# Side-chain changes in a nanobody against LSm6

A phenylalanine on the N-terminal helix is the landmark of this site on LSm6, a U6 snRNA-associated Sm-like protein from Dikarya. The nanobody gathers both framework and CDR side chains around its ring.

The target sequence is: MSDPSKFLSGIRGERVVVKLHSGIEYKGRLQSIDSFMNIVLHDSSEHINNNLTHKYNDMFIRGNNVLYISAD

The starting nanobody is: QVQLQESGGGLVQAGDSLRLSCAASGRISSKYIMGWFRQAPGKEREFVAASGSRTVYDDSVKGRFTISRNNAKNTVYLQMNSLKPEDTAVYYCVAGVKGPIYVGPDFEKGLYWGQGTQVTVSS

Backbone model:
């Protein structure tokens, strides 16, 4: 099966929404993504039920928690 | 809705060059990734190249293929040089990321796909 991380590397530097299986959303600037879908965001924020709950500088997201990624 | 139309495929000899084109109809934001996948007979679809804010190539084509993009025309190109028989495949144009791109088996459902153009490289 094709490696989605290589395709998605084409938008590094863009703002994205990372939705987790838990329902939490992280918004931030995509810094890196690896073949296990581990993601680093810069200038990021946590959103729960569409409410901003926290802001971060850099954030690491484990790939197995990721449901989807989309443009912000 | 986005529709993608590939062109430029054909039969060539090893060492030749081809240029593939893919025009998108519909509104495409500058945030869209456009790119190429390919599928050889009996094999899984594989990533070739993508153009977004960055350009990414699969290692098997790096140095031989060049992706470029004309955002004003919503068109992506794949210049394929030094073609090898191993490059024989149907080449699919793809576009993402207005909607969600799911991790795992639904990855392909989050992308817009063209119908494909055949590239055949004889030895």

All structures and binding effects here are computed, and would need experiments to confirm them. Numbering is sequential along each chain.

That phenylalanine, target Phe7, is surrounded by binder Ile33, Phe37, Phe47, Ala50, Val94, Phe107 and Leu111. CDR2 bonds to the backbone of target Gly10 near the end of the helix, while CDR3 pairs with the strand carrying target Leu67 and Ile69. Each mutant is made from the best design so far, which I call the parent.

## G96R+I101Q+Y102N

The predicted effect of G96R+I101Q+Y102N is unfavorable for binding. In the parent's CDR3, Gly96 grazes target Phe7, Ile101 meets Leu8 and pairs with Ile69, and Tyr102 lies against Leu67 and Tyr68. The mutant cannot be placed reliably, so its contacts are unknown. Polar groups plausibly suit this greasy surface poorly, though no single change can be blamed.

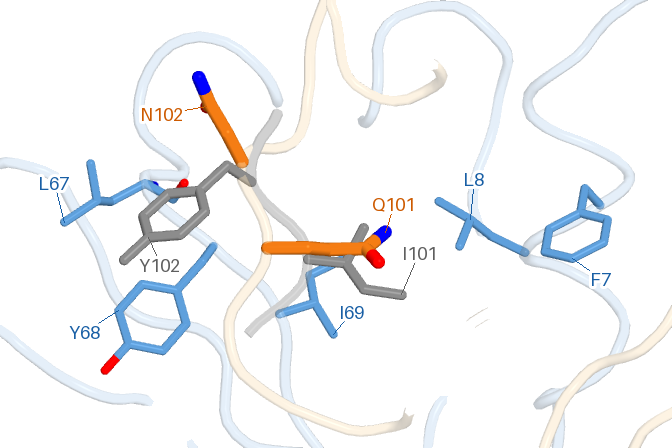
I101Q+Y102N near target Phe7, Leu8 and Leu67 to Ile69, with old side chains gray, new ones orange and target residues blue. Each close-up shows one of several predicted models, with close polar atoms joined by dashes; the description keeps to bonds found in a majority of the models.

## I33L

Relative to the parent, I33L makes the nanobody a better predicted binder. CDR1 Ile33 touches target Phe7 and Ile11; leucine keeps both and reaches Leu8 and Gly10. New contacts also appear elsewhere, with target Met1 and Ser2. Moving the branch outward probably fits the helix better, and I33L is carried forward.

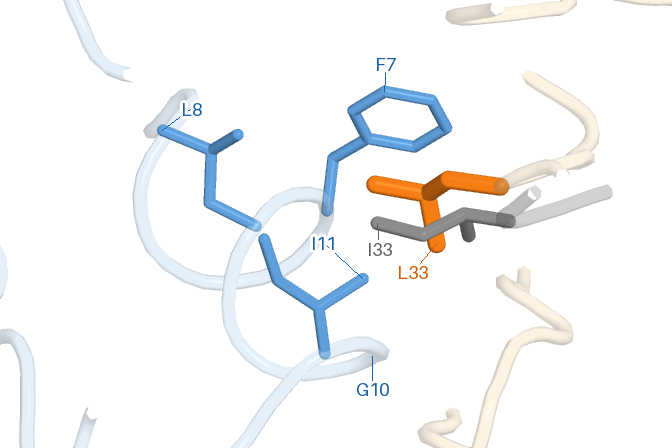
I33L beside target Phe7, Leu8, Gly10 and Ile11.

## V103L+G104E+F107W

Binding after V103L+G104E+F107W is predicted to improve. In CDR3, Leu103 retains valine's contacts with target Met37 and Val66 and its backbone bond to Leu67. Glu104 brushes target His21 and Leu67, where glycine had no stable partner. Trp107 keeps target Pro4 but exchanges Met1 and Phe7 for Asp3. Their contributions cannot be separated, and all three enter the parent.

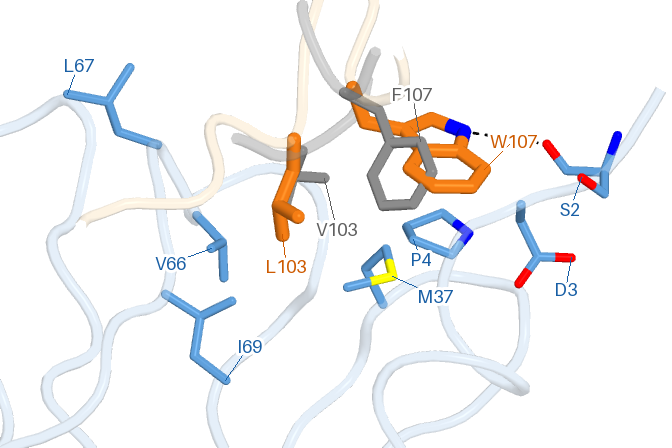
V103L+F107W with target Ser2 to Pro4, Met37, Val66, Leu67 and Ile69.

## G52S

G52S is expected to give a far worse binder. CDR2 Gly52 only skims target Gly10, whereas serine hydrogen-bonds to its backbone. However, binder Ser53 and Arg54 lose their own bonds to Gly10, although Ser53 gains one to Glu14. The added side chain seems to unseat the loop.

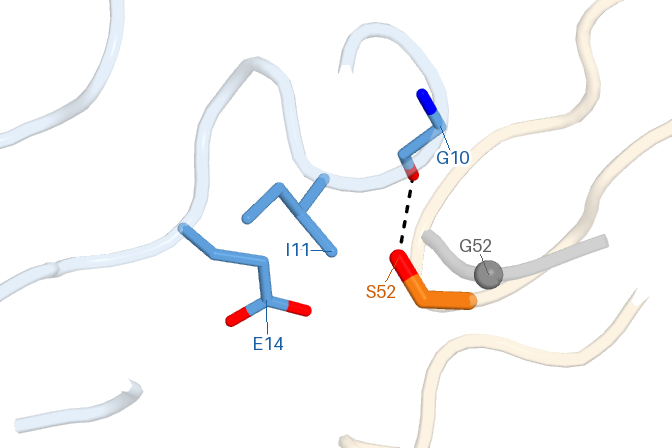
G52S near target Gly10, Ile11 and Glu14.

## A50T

Owing to A50T, the modelled complex weakens. Either residue at this CDR2 position touches target Phe7, but with threonine, binder Ser53 trades bonds to the backbone of target Gly10 and Arg12 for one to Glu14. I suspect there is little room for a branched side chain beside the ring.

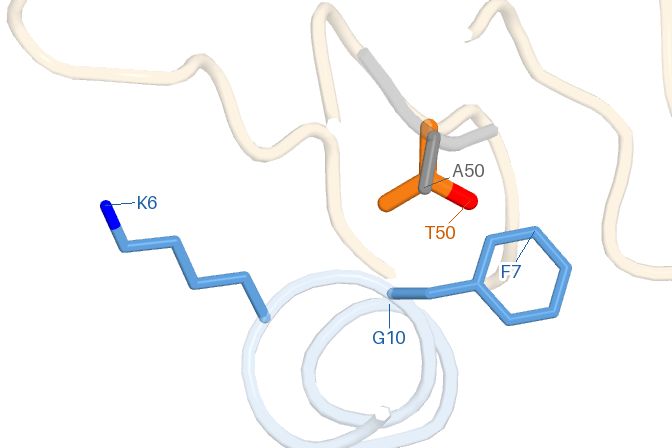
A50T beside target Lys6, Phe7 and Gly10.

## G99S+P100L

The computed effect of G99S+P100L is strongly favorable for binding. Where CDR3 Gly99 scarcely reached target Ile69 and Ser70, Ser99 bonds through its backbone to Ser70. Leu100 rests on target Tyr68, as proline did.

Binder Lys98 now lies against target Ile11 and forms a salt bridge with Glu14, while binder Ser53 swaps its bond to the Arg12 backbone for one to Glu14. Replacing a glycine-proline pair may let the loop follow the strand more closely. Both changes are carried forward.

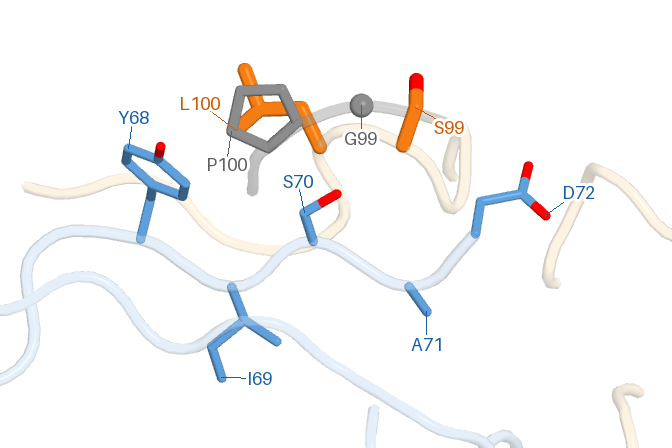
G99S+P100L along target Tyr68 to Asp72.

## D58H+S99D

Against this parent, D58H+S99D makes a much poorer predicted binder. CDR2 Asp58 had a salt bridge to target Lys6, and Ser99 its backbone bond to Ser70. No dependable arrangement emerges for the mutant. Losing the charge opposite Lys6 could be responsible, as could adding an acid near target Asp72.

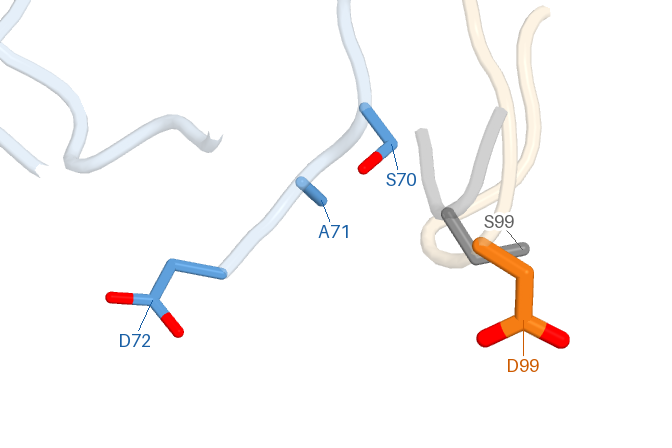
S99D near target Ser70, Ala71 and Asp72.

## R54Y

Predicted binding after R54Y is sharply reduced. CDR2 Arg54 contacts target Gly10 and Arg12, despite the latter's like charge. Tyrosine preserves those contacts and the backbone bond to Gly10, removes the repulsion and hydrogen-bonds to Arg12. Binder Trp107 also picks up target Phe7. The contacts do not explain this loss.

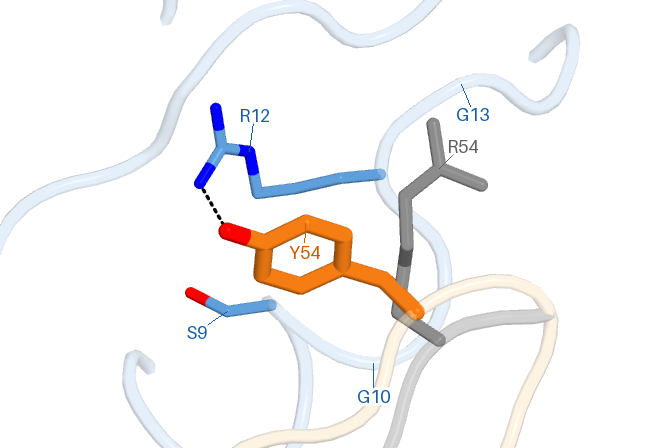
R54Y with target Ser9, Gly10, Arg12 and Gly13.

## W107Y

W107Y is predicted to yield a far worse binder. CDR3 Trp107 spans target Ser2, Asp3 and Pro4 and bonds to the Ser2 backbone; tyrosine retains only Pro4. The smaller ring apparently cannot replace the indole's breadth and well-placed donor.

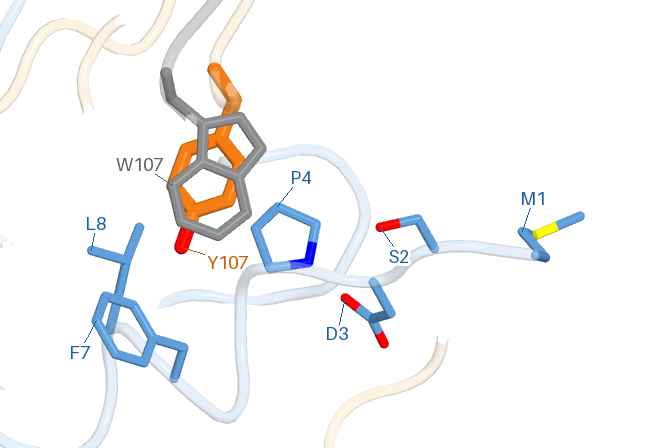
W107Y beside target Met1 to Pro4, Phe7 and Leu8.

## A50N+D106Y

With A50N+D106Y, the modelled complex weakens greatly. In the parent, Ala50 touches target Phe7, and CDR3 Asp106 has no lasting contact. The mutant's placement is too uncertain to interpret. Crowding at position 50 would agree with A50T, but Tyr106 may contribute too.

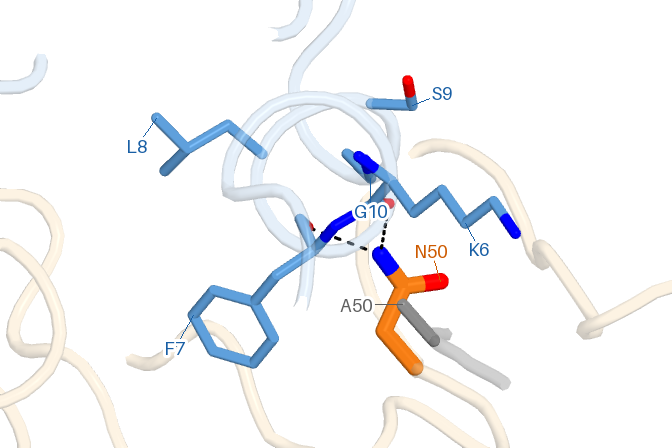
A50N near target Lys6 to Gly10.

## G52R+V56A

The predicted effect of G52R+V56A is strongly unfavorable. Unlike glycine, Arg52 reaches target Ile11 and forms a salt bridge with Glu14, while Ala56 keeps valine's contact with Ser9. Binder Lys98 loses both Ile11 and Glu14, along with its backbone bond to target Ala71. Arginine may simply displace a better-placed residue, although the smaller Ala56 could also matter.

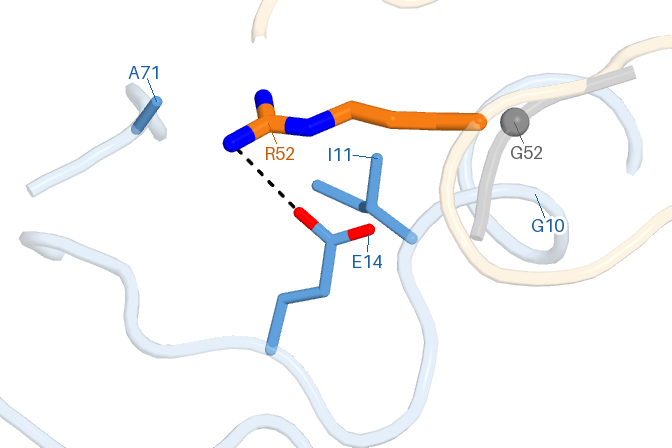
G52R with target Gly10, Ile11, Glu14 and Ala71.

## S53M

Relative to the parent, S53M makes a much poorer binder in the prediction. Methionine keeps the backbone bond to target Gly10 and lies across Gly13 and Glu14, but cannot reproduce serine's hydrogen bond to Glu14. Binder Lys98 again loses Ile11 and Glu14, suggesting that the small hydroxyl helps organize this polar corner.

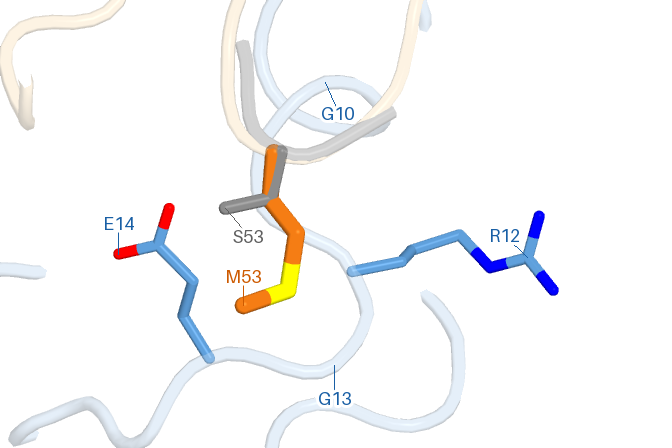
S53M beside target Gly10 and Arg12 to Glu14.

## Y102W

Computed binding after Y102W falls steeply. In the current parent, CDR3 Tyr102 sits between helix and strand, touching target Pro4, Leu8, Met37, Val66, Tyr68 and Ile69 and pairing with the Ile69 backbone. Tryptophan reaches only Pro4, and binder Ser99 loses its bond to Ser70. The indole is probably too large for this pocket.

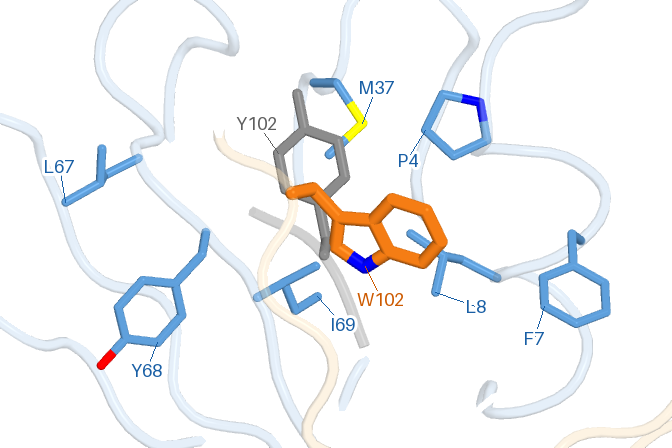
Y102W with target Pro4, Phe7, Leu8, Met37 and Leu67 to Ile69.

## V56D

V56D is expected to produce a far worse binder. CDR2 Val56 rests against target Ser9, and aspartate replaces that packing with a hydrogen bond. The bond presumably does not repay the cost of stripping water from a carboxylate.

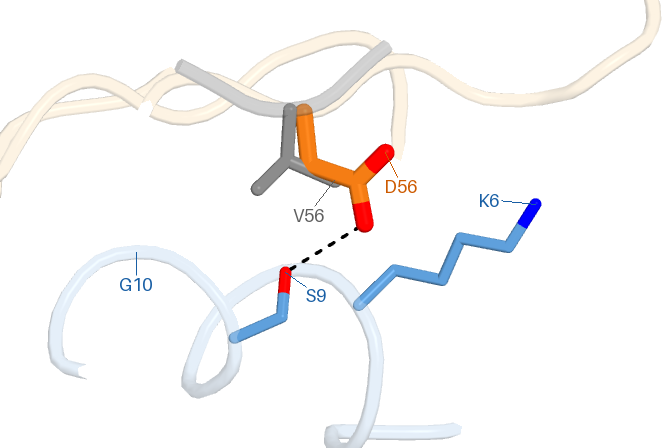
V56D near target Lys6, Ser9 and Gly10.

## S53R+K98L+Y102I

Owing to S53R+K98L+Y102I, the predicted complex weakens severely. Arg53 trades serine's bond to target Glu14 for one to the Gly13 backbone and approaches the like charge of target Arg29. Leu98 retains target Ile11 and Ala71 but cannot form the salt bridge. Ile102 holds none of tyrosine's contacts, and binder Ser99 loses Ser70. Any of these could contribute.

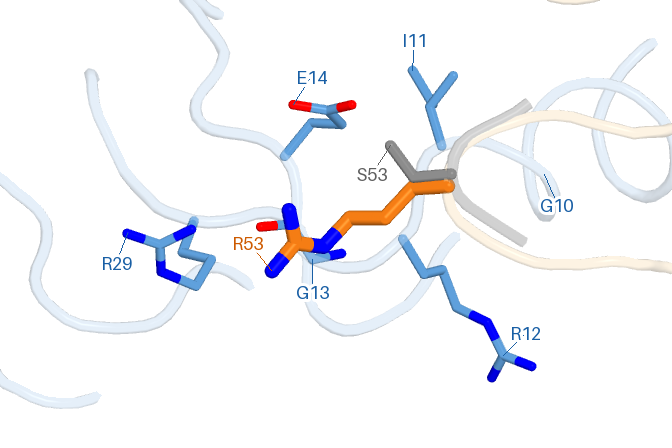
S53R with target Gly10 to Glu14 and Arg29.

## R54S+E104W+D106T

The computed effect of R54S+E104W+D106T is strongly unfavorable. Ser54 keeps target Gly10 but loses Arg12. The parent's Glu104 bonds to target His21 and the Leu67 backbone, whereas tryptophan merely grazes Ser2. Position 106 remains without a stable partner. Binder Lys98 also loses Ile11 and Glu14, and Ser99 its bond to Ser70, so the combination seems to loosen much of CDR3.

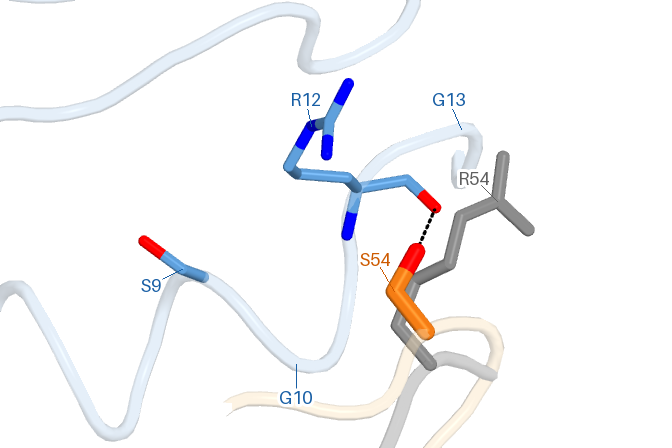
R54S near target Ser9, Gly10, Arg12 and Gly13.

## I33L+G99S+P100L+V103L+G104E+F107W

The best design overall combines these changes. It is predicted to bind far better than the starting nanobody, and its interface is modelled with confidence.

Its sequence is: QVQLQESGGGLVQAGDSLRLSCAASGRISSKYLMGWFRQAPGKEREFVAASGSRTVYDDSVKGRFTISRNNAKNTVYLQMNSLKPEDTAVYYCVAGVKSLIYLEPDWEKGLYWGQGTQVTVSS

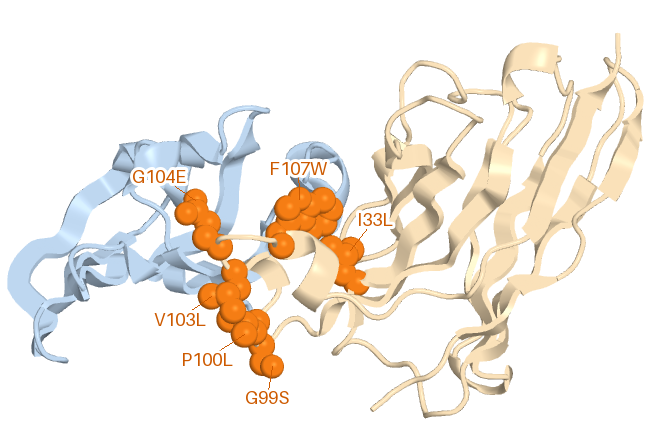
The whole final complex, with the target pale blue, the binder pale orange and side chains that differ from the start as orange spheres.

Along the target helix, the predictions favor a hydrophobic cradle for Phe7, with leucine at binder position 33 and a small alanine at 50. CDR2 does best with Gly52, Ser53, Arg54 and Val56, keeping its backbone against target Gly10, while Asp58 faces Lys6. Target Glu14 appears best served by a small hydroxyl at 53 together with lysine at 98.

Along the strand, they favor backbone pairing with CDR3 and tyrosine at 102 in the adjoining pocket. Ser99 with Leu100, and Leu103 with Glu104 and Trp107, help as groups; of these, only the tryptophan, which covers the target's N-terminus, is supported by a single change.

The models argue against extra bulk at 50, 52, 53 and 102, an acid at 56, and tyrosine at 54 or 107. Above all, they disfavor gaining a hydrogen bond or salt bridge at the expense of the packing and backbone pairing already in place.